Mutating an antibody Fv against a phage gp6-like head-tail connector protein

The target was a phage gp6-like head-tail connector protein from Eubacteriales: MTLEQVKDYLRVDGDDDDNIIQVMMEAAKEYIISAVGEYDEEDKTAKILFCAIVQNMYDNRELMQSDIQQRKAIEYTFKSMILQLQIKKSLKGDT

The starting Fv, numbered sequentially along each chain, was: VH: QITLKESGPTLVKPTQTLTLTCTFSGFSSGAGPGEVSWIRQPPGKALEWLALINLFNYQINNPSLKSRLTVTKDTSKNQVVLTMTNMDPVDTATYYCAREQFGAGLAYWGQGTLVTVSS VL: DIQMTQSPSSLSTSVGDRVTITCRASQGINKWLAWYQQKPGKAPKLLIYEASNLASGVASRFSGSGSGTDFTFTISSLQPEDVATYFCQQDYSDSLTFGQGTKLEIK

Computed backbone of the complex, before any changes:
Amino acid sequence: MTLEQVKDYLRVDGDDDDNIIQVMMEAAKEYIISAVGEYDEEDKTAKILFCAIVQNMYDNRELMQSDIQQRKAIEYTFKSMILQLQIKKSLKGDT
Amino acid sequence: QITLKESGPTLVKPTQTLTLTCTFSGFSSGAGPGEVSWIRQPPGKALEWLALINLFNYQINNPSLKSRLTVTKDTSKNQVVLTMTNMDPVDTATYYCAREQFGAGLAYWGQGTLVTVSS
Amino acid sequence: DIQMTQSPSSLSTSVGDRVTITCRASQGINKWLAWYQQKPGKAPKLLIYEASNLASGVASRFSGSGSGTDFTFTISSLQPEDVATYFCQQDYSDSLTFGQGTKLEIK
């Protein structure tokens, strides 16, 4: 997803938060890769999860949390979607 | 290919302030390095975590050293800077910067820089 | 601070042997434990995160298990290139702490 698509999802106007949104987008991708084993940008569930994670980081940016604190919260909140993607990946790589 | 590299003095006198710079590259356009930690390792001893600076420029310091440590980030220069005051010979160590893969461990490390504190 | 205690401190064994290293936390840390390999003069390399997840590009002979306070790191068949010091590390708390290390040598 592009920065502008993510900004539309977040309902953010202007460019003041562009840098921090890009950082959150990269963190969300890294989370999905490490939690699921891949980030399939064409998978609808993966796109939904990505946007939901970025929204979560954006809404909670004032909590001043480390990566591990944020990772724990995200895992708790999105466990069902993470599991769905993990299962989907295991079926693709069934060898 | 995310890379990190430490730079700064290799010899510091007792009581001086150490300033180390971590230069990072390989991030996608406009993104910063994410969360970066400083870790040190005295010769032949265990790793000791010093401090981090998170995605939102919030700093967390090792409580045992917190008054001595400042970490700052300059995304425009791709740099994270550690400042450590009142150096002592016991602070002689290899200093590393390292990057979290969003809480999935310290996946990227610099090569480290040995800092010797002696008169 | 959460103290991480590794056992053994050092280990000498043969190529092809199964290697087991343990790590004990001073309090419950759930799954929030990582394992690192460090060769002399090099930075640590992440092998395992969240107790049992293999990091990208890491050989499948490495594995981890455990939760709570007791964790195990295993090399299923020791290779010559696995000679290193191995560290566990908790990131359950805001203050990261490392184990003292286990030096692995080939006999």

All structures and changes in binding described here were computed predictions, and none was measured in the lab.

The first mutant, light-chain W32F in CDR-L1, was more likely to bind than the starting design, by the model. The tryptophan had rested against target I68 and K72, and phenylalanine kept both contacts, so a smaller aromatic ring seemed sufficient. Elsewhere, heavy-chain S28 lost its hydrogen bond to target E26. These contacts did not explain the gain. The mutant became the parent, the best design so far, on which new mutations were made and judged.

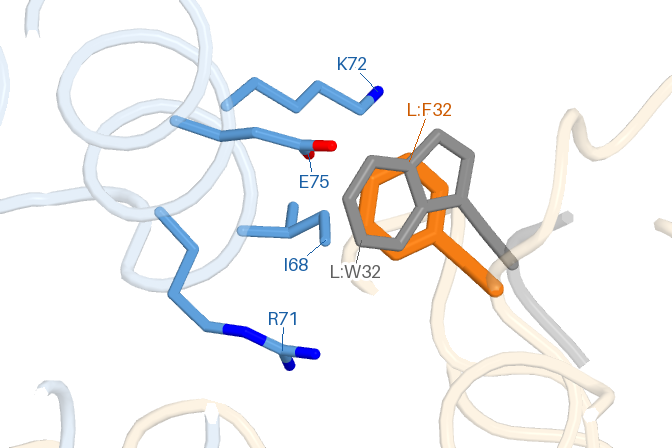
Light-chain W32F is shown with target I68, R71, K72 and E75, with the old side chain gray, the new one orange and target residues blue. Only one of the repeated predictions is pictured each time, with dashes for its possible hydrogen bonds; some don't hold up in repeat predictions, and the text doesn't count them.

Heavy-chain G103F, in CDR-H3, was predicted to be severely damaging. The parent's glycine only grazed target Y31, S34 and R71, and with phenylalanine there the antibody could not be placed with confidence. Glycine has no side chain, so a ring may have had no room beside these target helices.

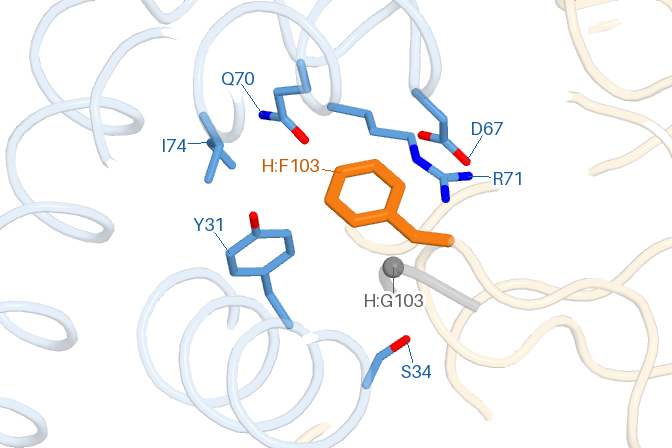
Heavy-chain G103F is shown among target residues including Y31, S34 and R71.

Heavy-chain Y58N, in CDR-H2, left the antibody far less likely to bind, by the model. The tyrosine had lain against M64 and Q65 in a target loop. The mutant gave no reliable complex to inspect, but a short, polar asparagine probably could not cover the methionine as a broad ring did.

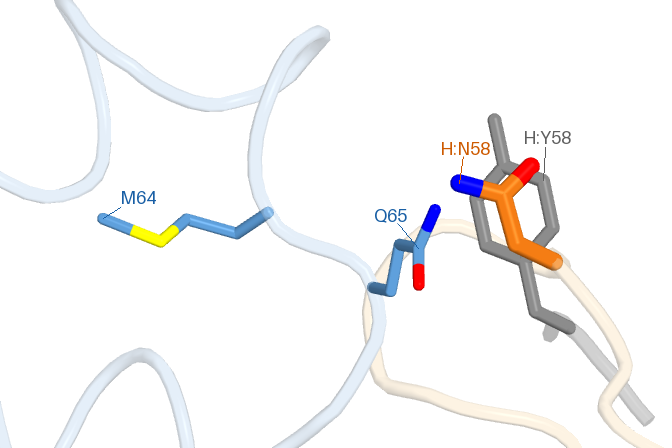
Heavy-chain Y58N is shown beside target M64 and Q65.

In the same CDR, heavy-chain N54I was predicted to be highly damaging. The asparagine had formed hydrogen bonds to the backbone of target M64 and to target D67. An isoleucine side chain can form neither, which may be why the mutant's position on the target was uncertain.

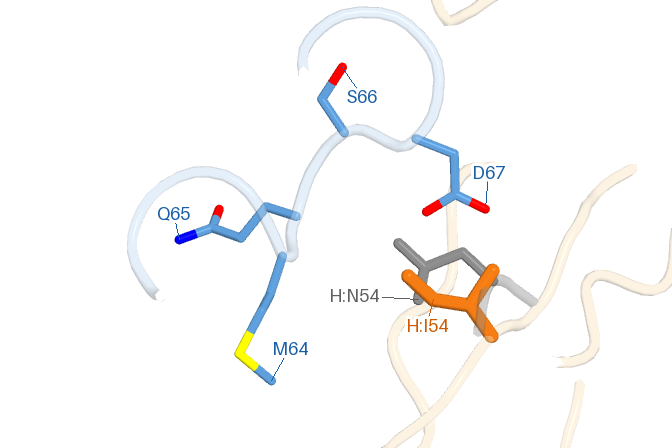
Heavy-chain N54I is overlaid on the parent's pose, with target M64, Q65, S66 and D67.

With light-chain K31Y, in CDR-L1, the model made binding much less likely. The lysine had formed a salt bridge with target E75, and no dependable arrangement emerged for the mutant. Tyrosine can donate a hydrogen bond, but it lacks the positive charge that presumably suited this glutamate.

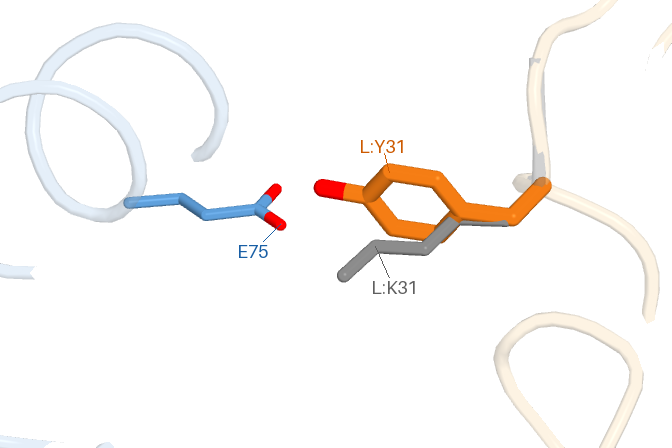
Light-chain K31Y is superimposed on the parent's pose beside target E75.

Heavy-chain A31N, in CDR-H1, was predicted to be damaging. Alanine had sat against target E26, whereas asparagine only brushed target V23. The changes spread further: heavy-chain E100 lost its salt bridge to target R71, heavy-chain Q101 lost its hydrogen bond to target S34, and heavy-chain N54 switched its bond from the backbone of target M64 to that of Q65. Heavy-chain E35 gained a bond to the backbone of target D67, and heavy-chain F56 reached target Q70. The larger, polar side chain may have fitted less neatly than a methyl group and nudged the interface.

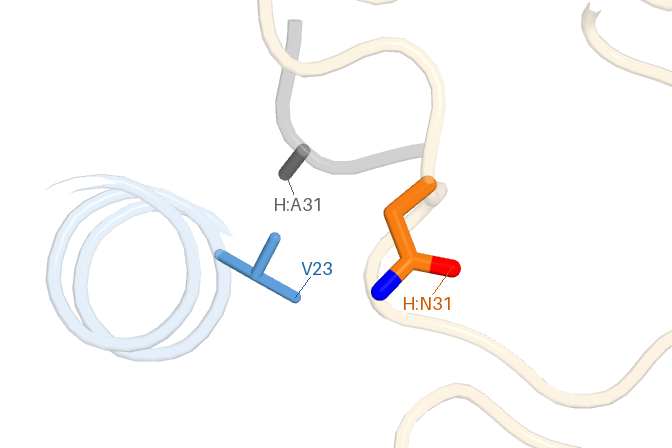
Heavy-chain A31N is shown near target V23, with the parent laid onto the mutant's pose.

Heavy-chain G103L made binding far less likely, by the model. Glycine's light touch on target Y31, S34 and R71 gave way to a complex too uncertain to read. Leucine is more flexible than phenylalanine, so the trouble here seemed to go beyond the rigidity of a ring.

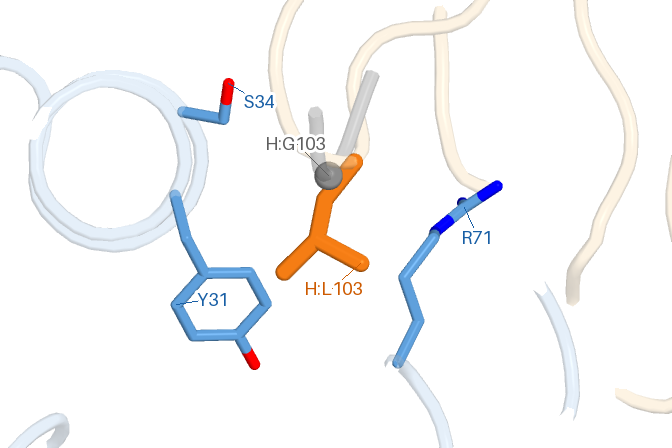
Heavy-chain G103L is overlaid on the parent's pose, with target Y31, S34 and R71.

Nearby in CDR-H3, heavy-chain Q101T was predicted to be damaging. Glutamine had leaned on target E30 and hydrogen-bonded to target S34. Threonine kept the first contact but lost the bond, plausibly because its hydroxyl could not reach as far. Heavy-chain E100 no longer sat near the like charge of target D67, but any relief was apparently not enough.

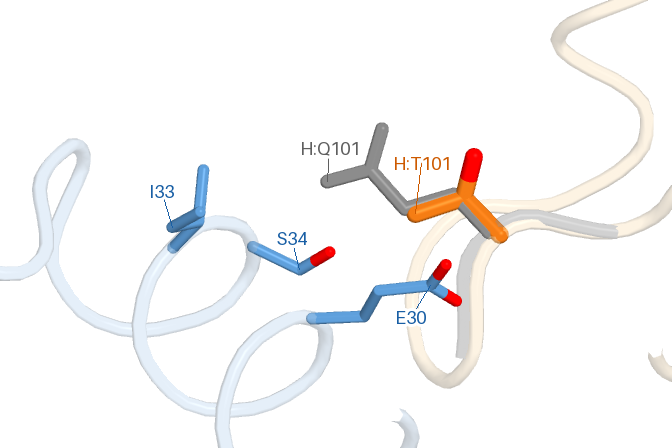
Heavy-chain Q101T is shown with target E30, I33 and S34.

The prediction for heavy-chain G103I was that it would be severely damaging. Where glycine had skimmed target Y31, S34 and R71, isoleucine brought a branch right next to the backbone, and the antibody found no convincing placement. Crowding was again a reasonable guess.

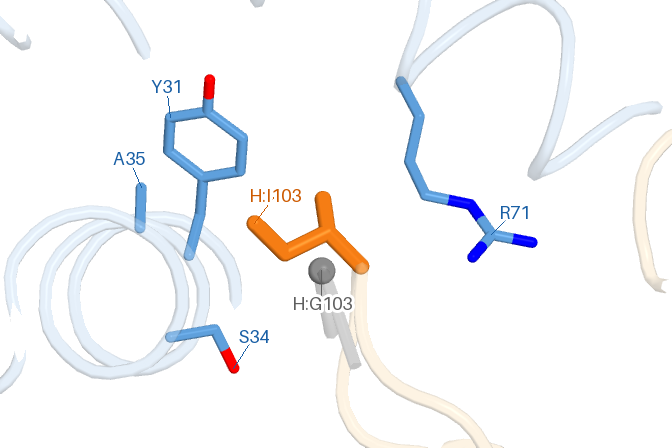
Heavy-chain G103I is shown with target Y31, S34, A35 and R71.

Light-chain D94L, in CDR-L3, gave a mutant much less likely to bind, by the model. In the parent, the aspartate hydrogen-bonded to S66 in the target loop. Leucine has a similar branched shape but no polar group to accept that bond. This was a possible cause, although the mutant's own contacts could not be established.

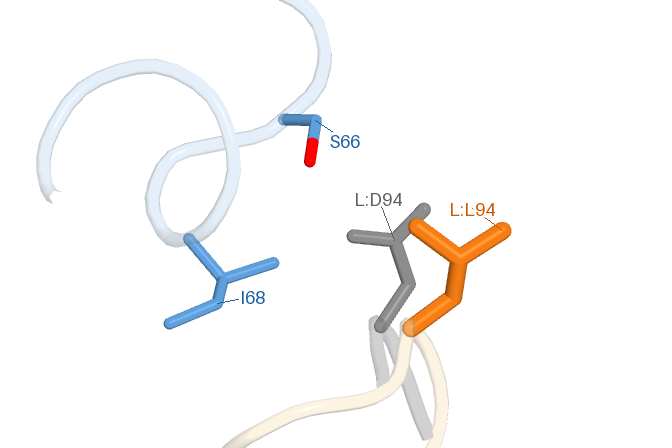
Light-chain D94L is superimposed on the parent's pose, with target S66 and I68.

Heavy-chain L55V, in CDR-H2, was predicted to be damaging. Both side chains touched target V23, so the visible differences lay elsewhere. The links from heavy-chain E100 to target R71 and from heavy-chain Q101 to target S34 disappeared, and the backbone of heavy-chain F102 traded a hydrogen bond with target E30 for one with R71. Heavy-chain E35 and N54 gained bonds to the target backbone. Perhaps the shorter valine maintained its hydrophobic contact only by shifting the antibody.

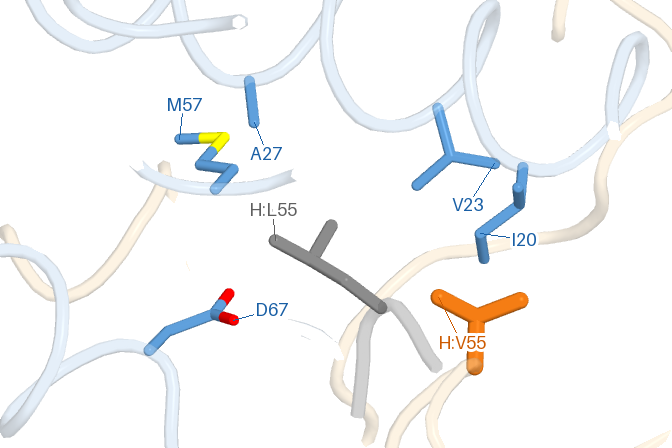
Heavy-chain L55V is shown among target residues including I20, V23 and A27.

By the model, the heavy-chain G103D mutant was far less likely to bind. Aspartate might in principle have paired with target R71, which the glycine faintly contacted, yet no trustworthy complex formed. Aromatic, aliphatic and acidic replacements had all fared badly, suggesting that the loop needed glycine's small size or its backbone freedom.

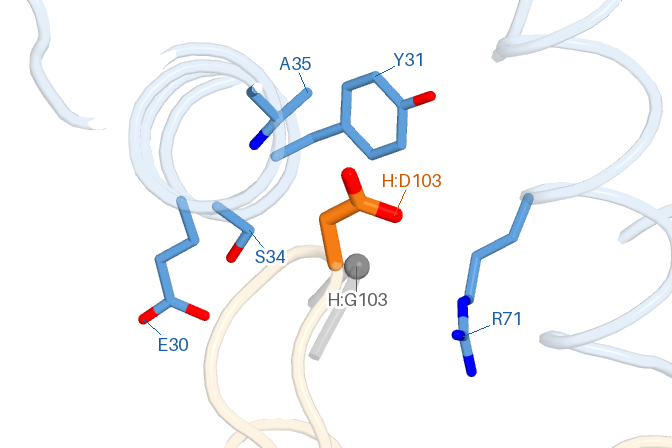
Heavy-chain G103D is overlaid on the parent's pose, with target E30, Y31, S34, A35 and R71.

Heavy-chain F56Y, in CDR-H2, was predicted to be advantageous. Phenylalanine had nestled among target I20, V23, M24, M57 and M64. Tyrosine kept I20, M24 and M64, gave up V23 and M57, and added R61, Q65 and Q70, with a hydrogen bond to Q70. A ring tipped with a hydroxyl seemed to suit this border between hydrophobic and polar surface.

Elsewhere, heavy-chain E35 gained contacts with target S66 and the backbone of D67, and the heavy-chain F102 backbone bonded to target R71, while heavy-chain Y58 parted from target Q65. Heavy-chain E100 and Q101 lost their links to target R71 and S34, so those losses alone could not account for the earlier setbacks. This mutant, which still carried light-chain W32F, became the parent.

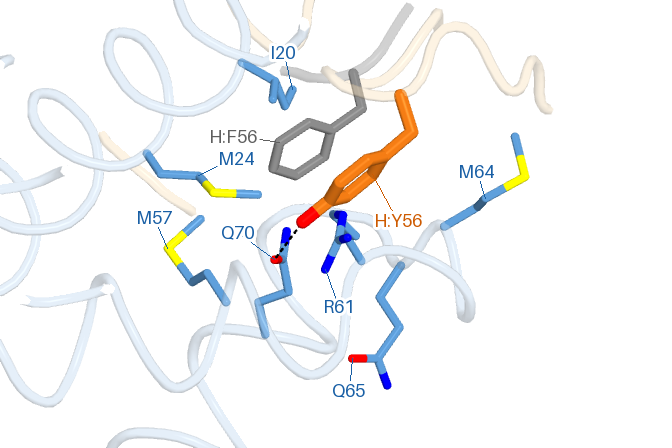
Heavy-chain F56Y is shown with target I20, M24, M57, R61, M64, Q65 and Q70.

Heavy-chain F102R, in CDR-H3, was predicted to be highly damaging. The ring had been surrounded by target A27, Y31, M57, D67, Q70, R71 and I74, with its backbone hydrogen-bonded to R71. The mutant's binding geometry was unresolved. Arginine probably fitted poorly because it put a charge into a partly hydrophobic pocket, next to the target's own arginine.

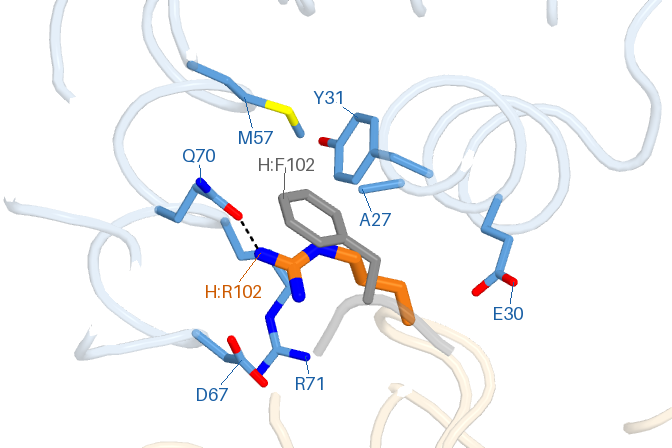
Heavy-chain F102R is shown among target residues including A27, Y31, M57 and R71.

Light-chain K31N left the antibody much less likely to bind, by the model. The salt bridge to target E75 vanished, and asparagine made no consistent contact in its place. Both a large and a small neutral residue had done poorly here, which pointed to lysine's charge and reach.

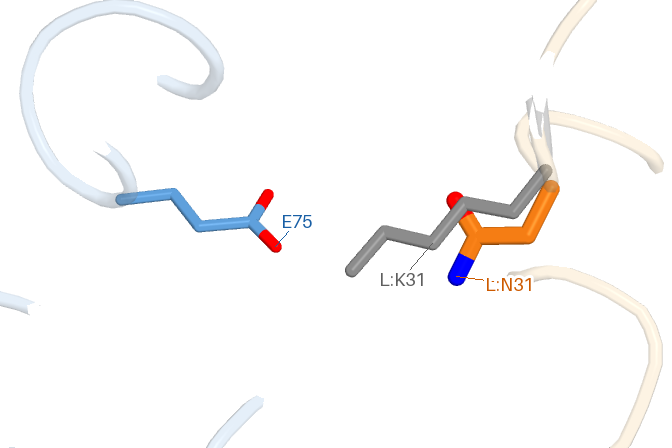
Light-chain K31N is shown beside target E75.

The best design overall combined light-chain W32F with heavy-chain F56Y. By the model, it was far more likely to bind than the starting Fv, and its interface was predicted with moderate confidence.

Its sequence was: VH: QITLKESGPTLVKPTQTLTLTCTFSGFSSGAGPGEVSWIRQPPGKALEWLALINLYNYQINNPSLKSRLTVTKDTSKNQVVLTMTNMDPVDTATYYCAREQFGAGLAYWGQGTLVTVSS VL: DIQMTQSPSSLSTSVGDRVTITCRASQGINKFLAWYQQKPGKAPKLLIYEASNLASGVASRFSGSGSGTDFTFTISSLQPEDVATYFCQQDYSDSLTFGQGTKLEIK

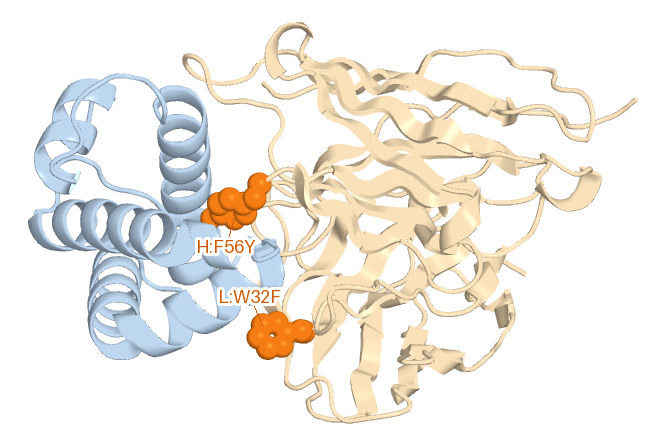
The final complex is shown with the target pale blue, the antibody pale orange, and the side chains from light-chain W32F and heavy-chain F56Y as orange spheres.

For this target, the predictions favored an interface built on aromatic rings: heavy-chain F102 in the pocket between target helices, heavy-chain Y56 where its hydroxyl could reach target Q70, heavy-chain Y58 over target M64, and phenylalanine rather than tryptophan at light-chain 32. Around these, they favored matched polar partners, with positive light-chain K31 facing target E75, and heavy-chain N54 and light-chain D94 hydrogen-bonding to the target's M64 to S66 loop. They also preferred the longer side chains at heavy-chain L55 and Q101, and the small ones at heavy-chain A31 and G103. The changes most worth avoiding, by the model, were giving heavy-chain 103 a side chain, replacing the rings at heavy-chain 58 or 102 with polar or charged groups, neutralizing light-chain K31, and making heavy-chain N54 or light-chain D94 hydrophobic.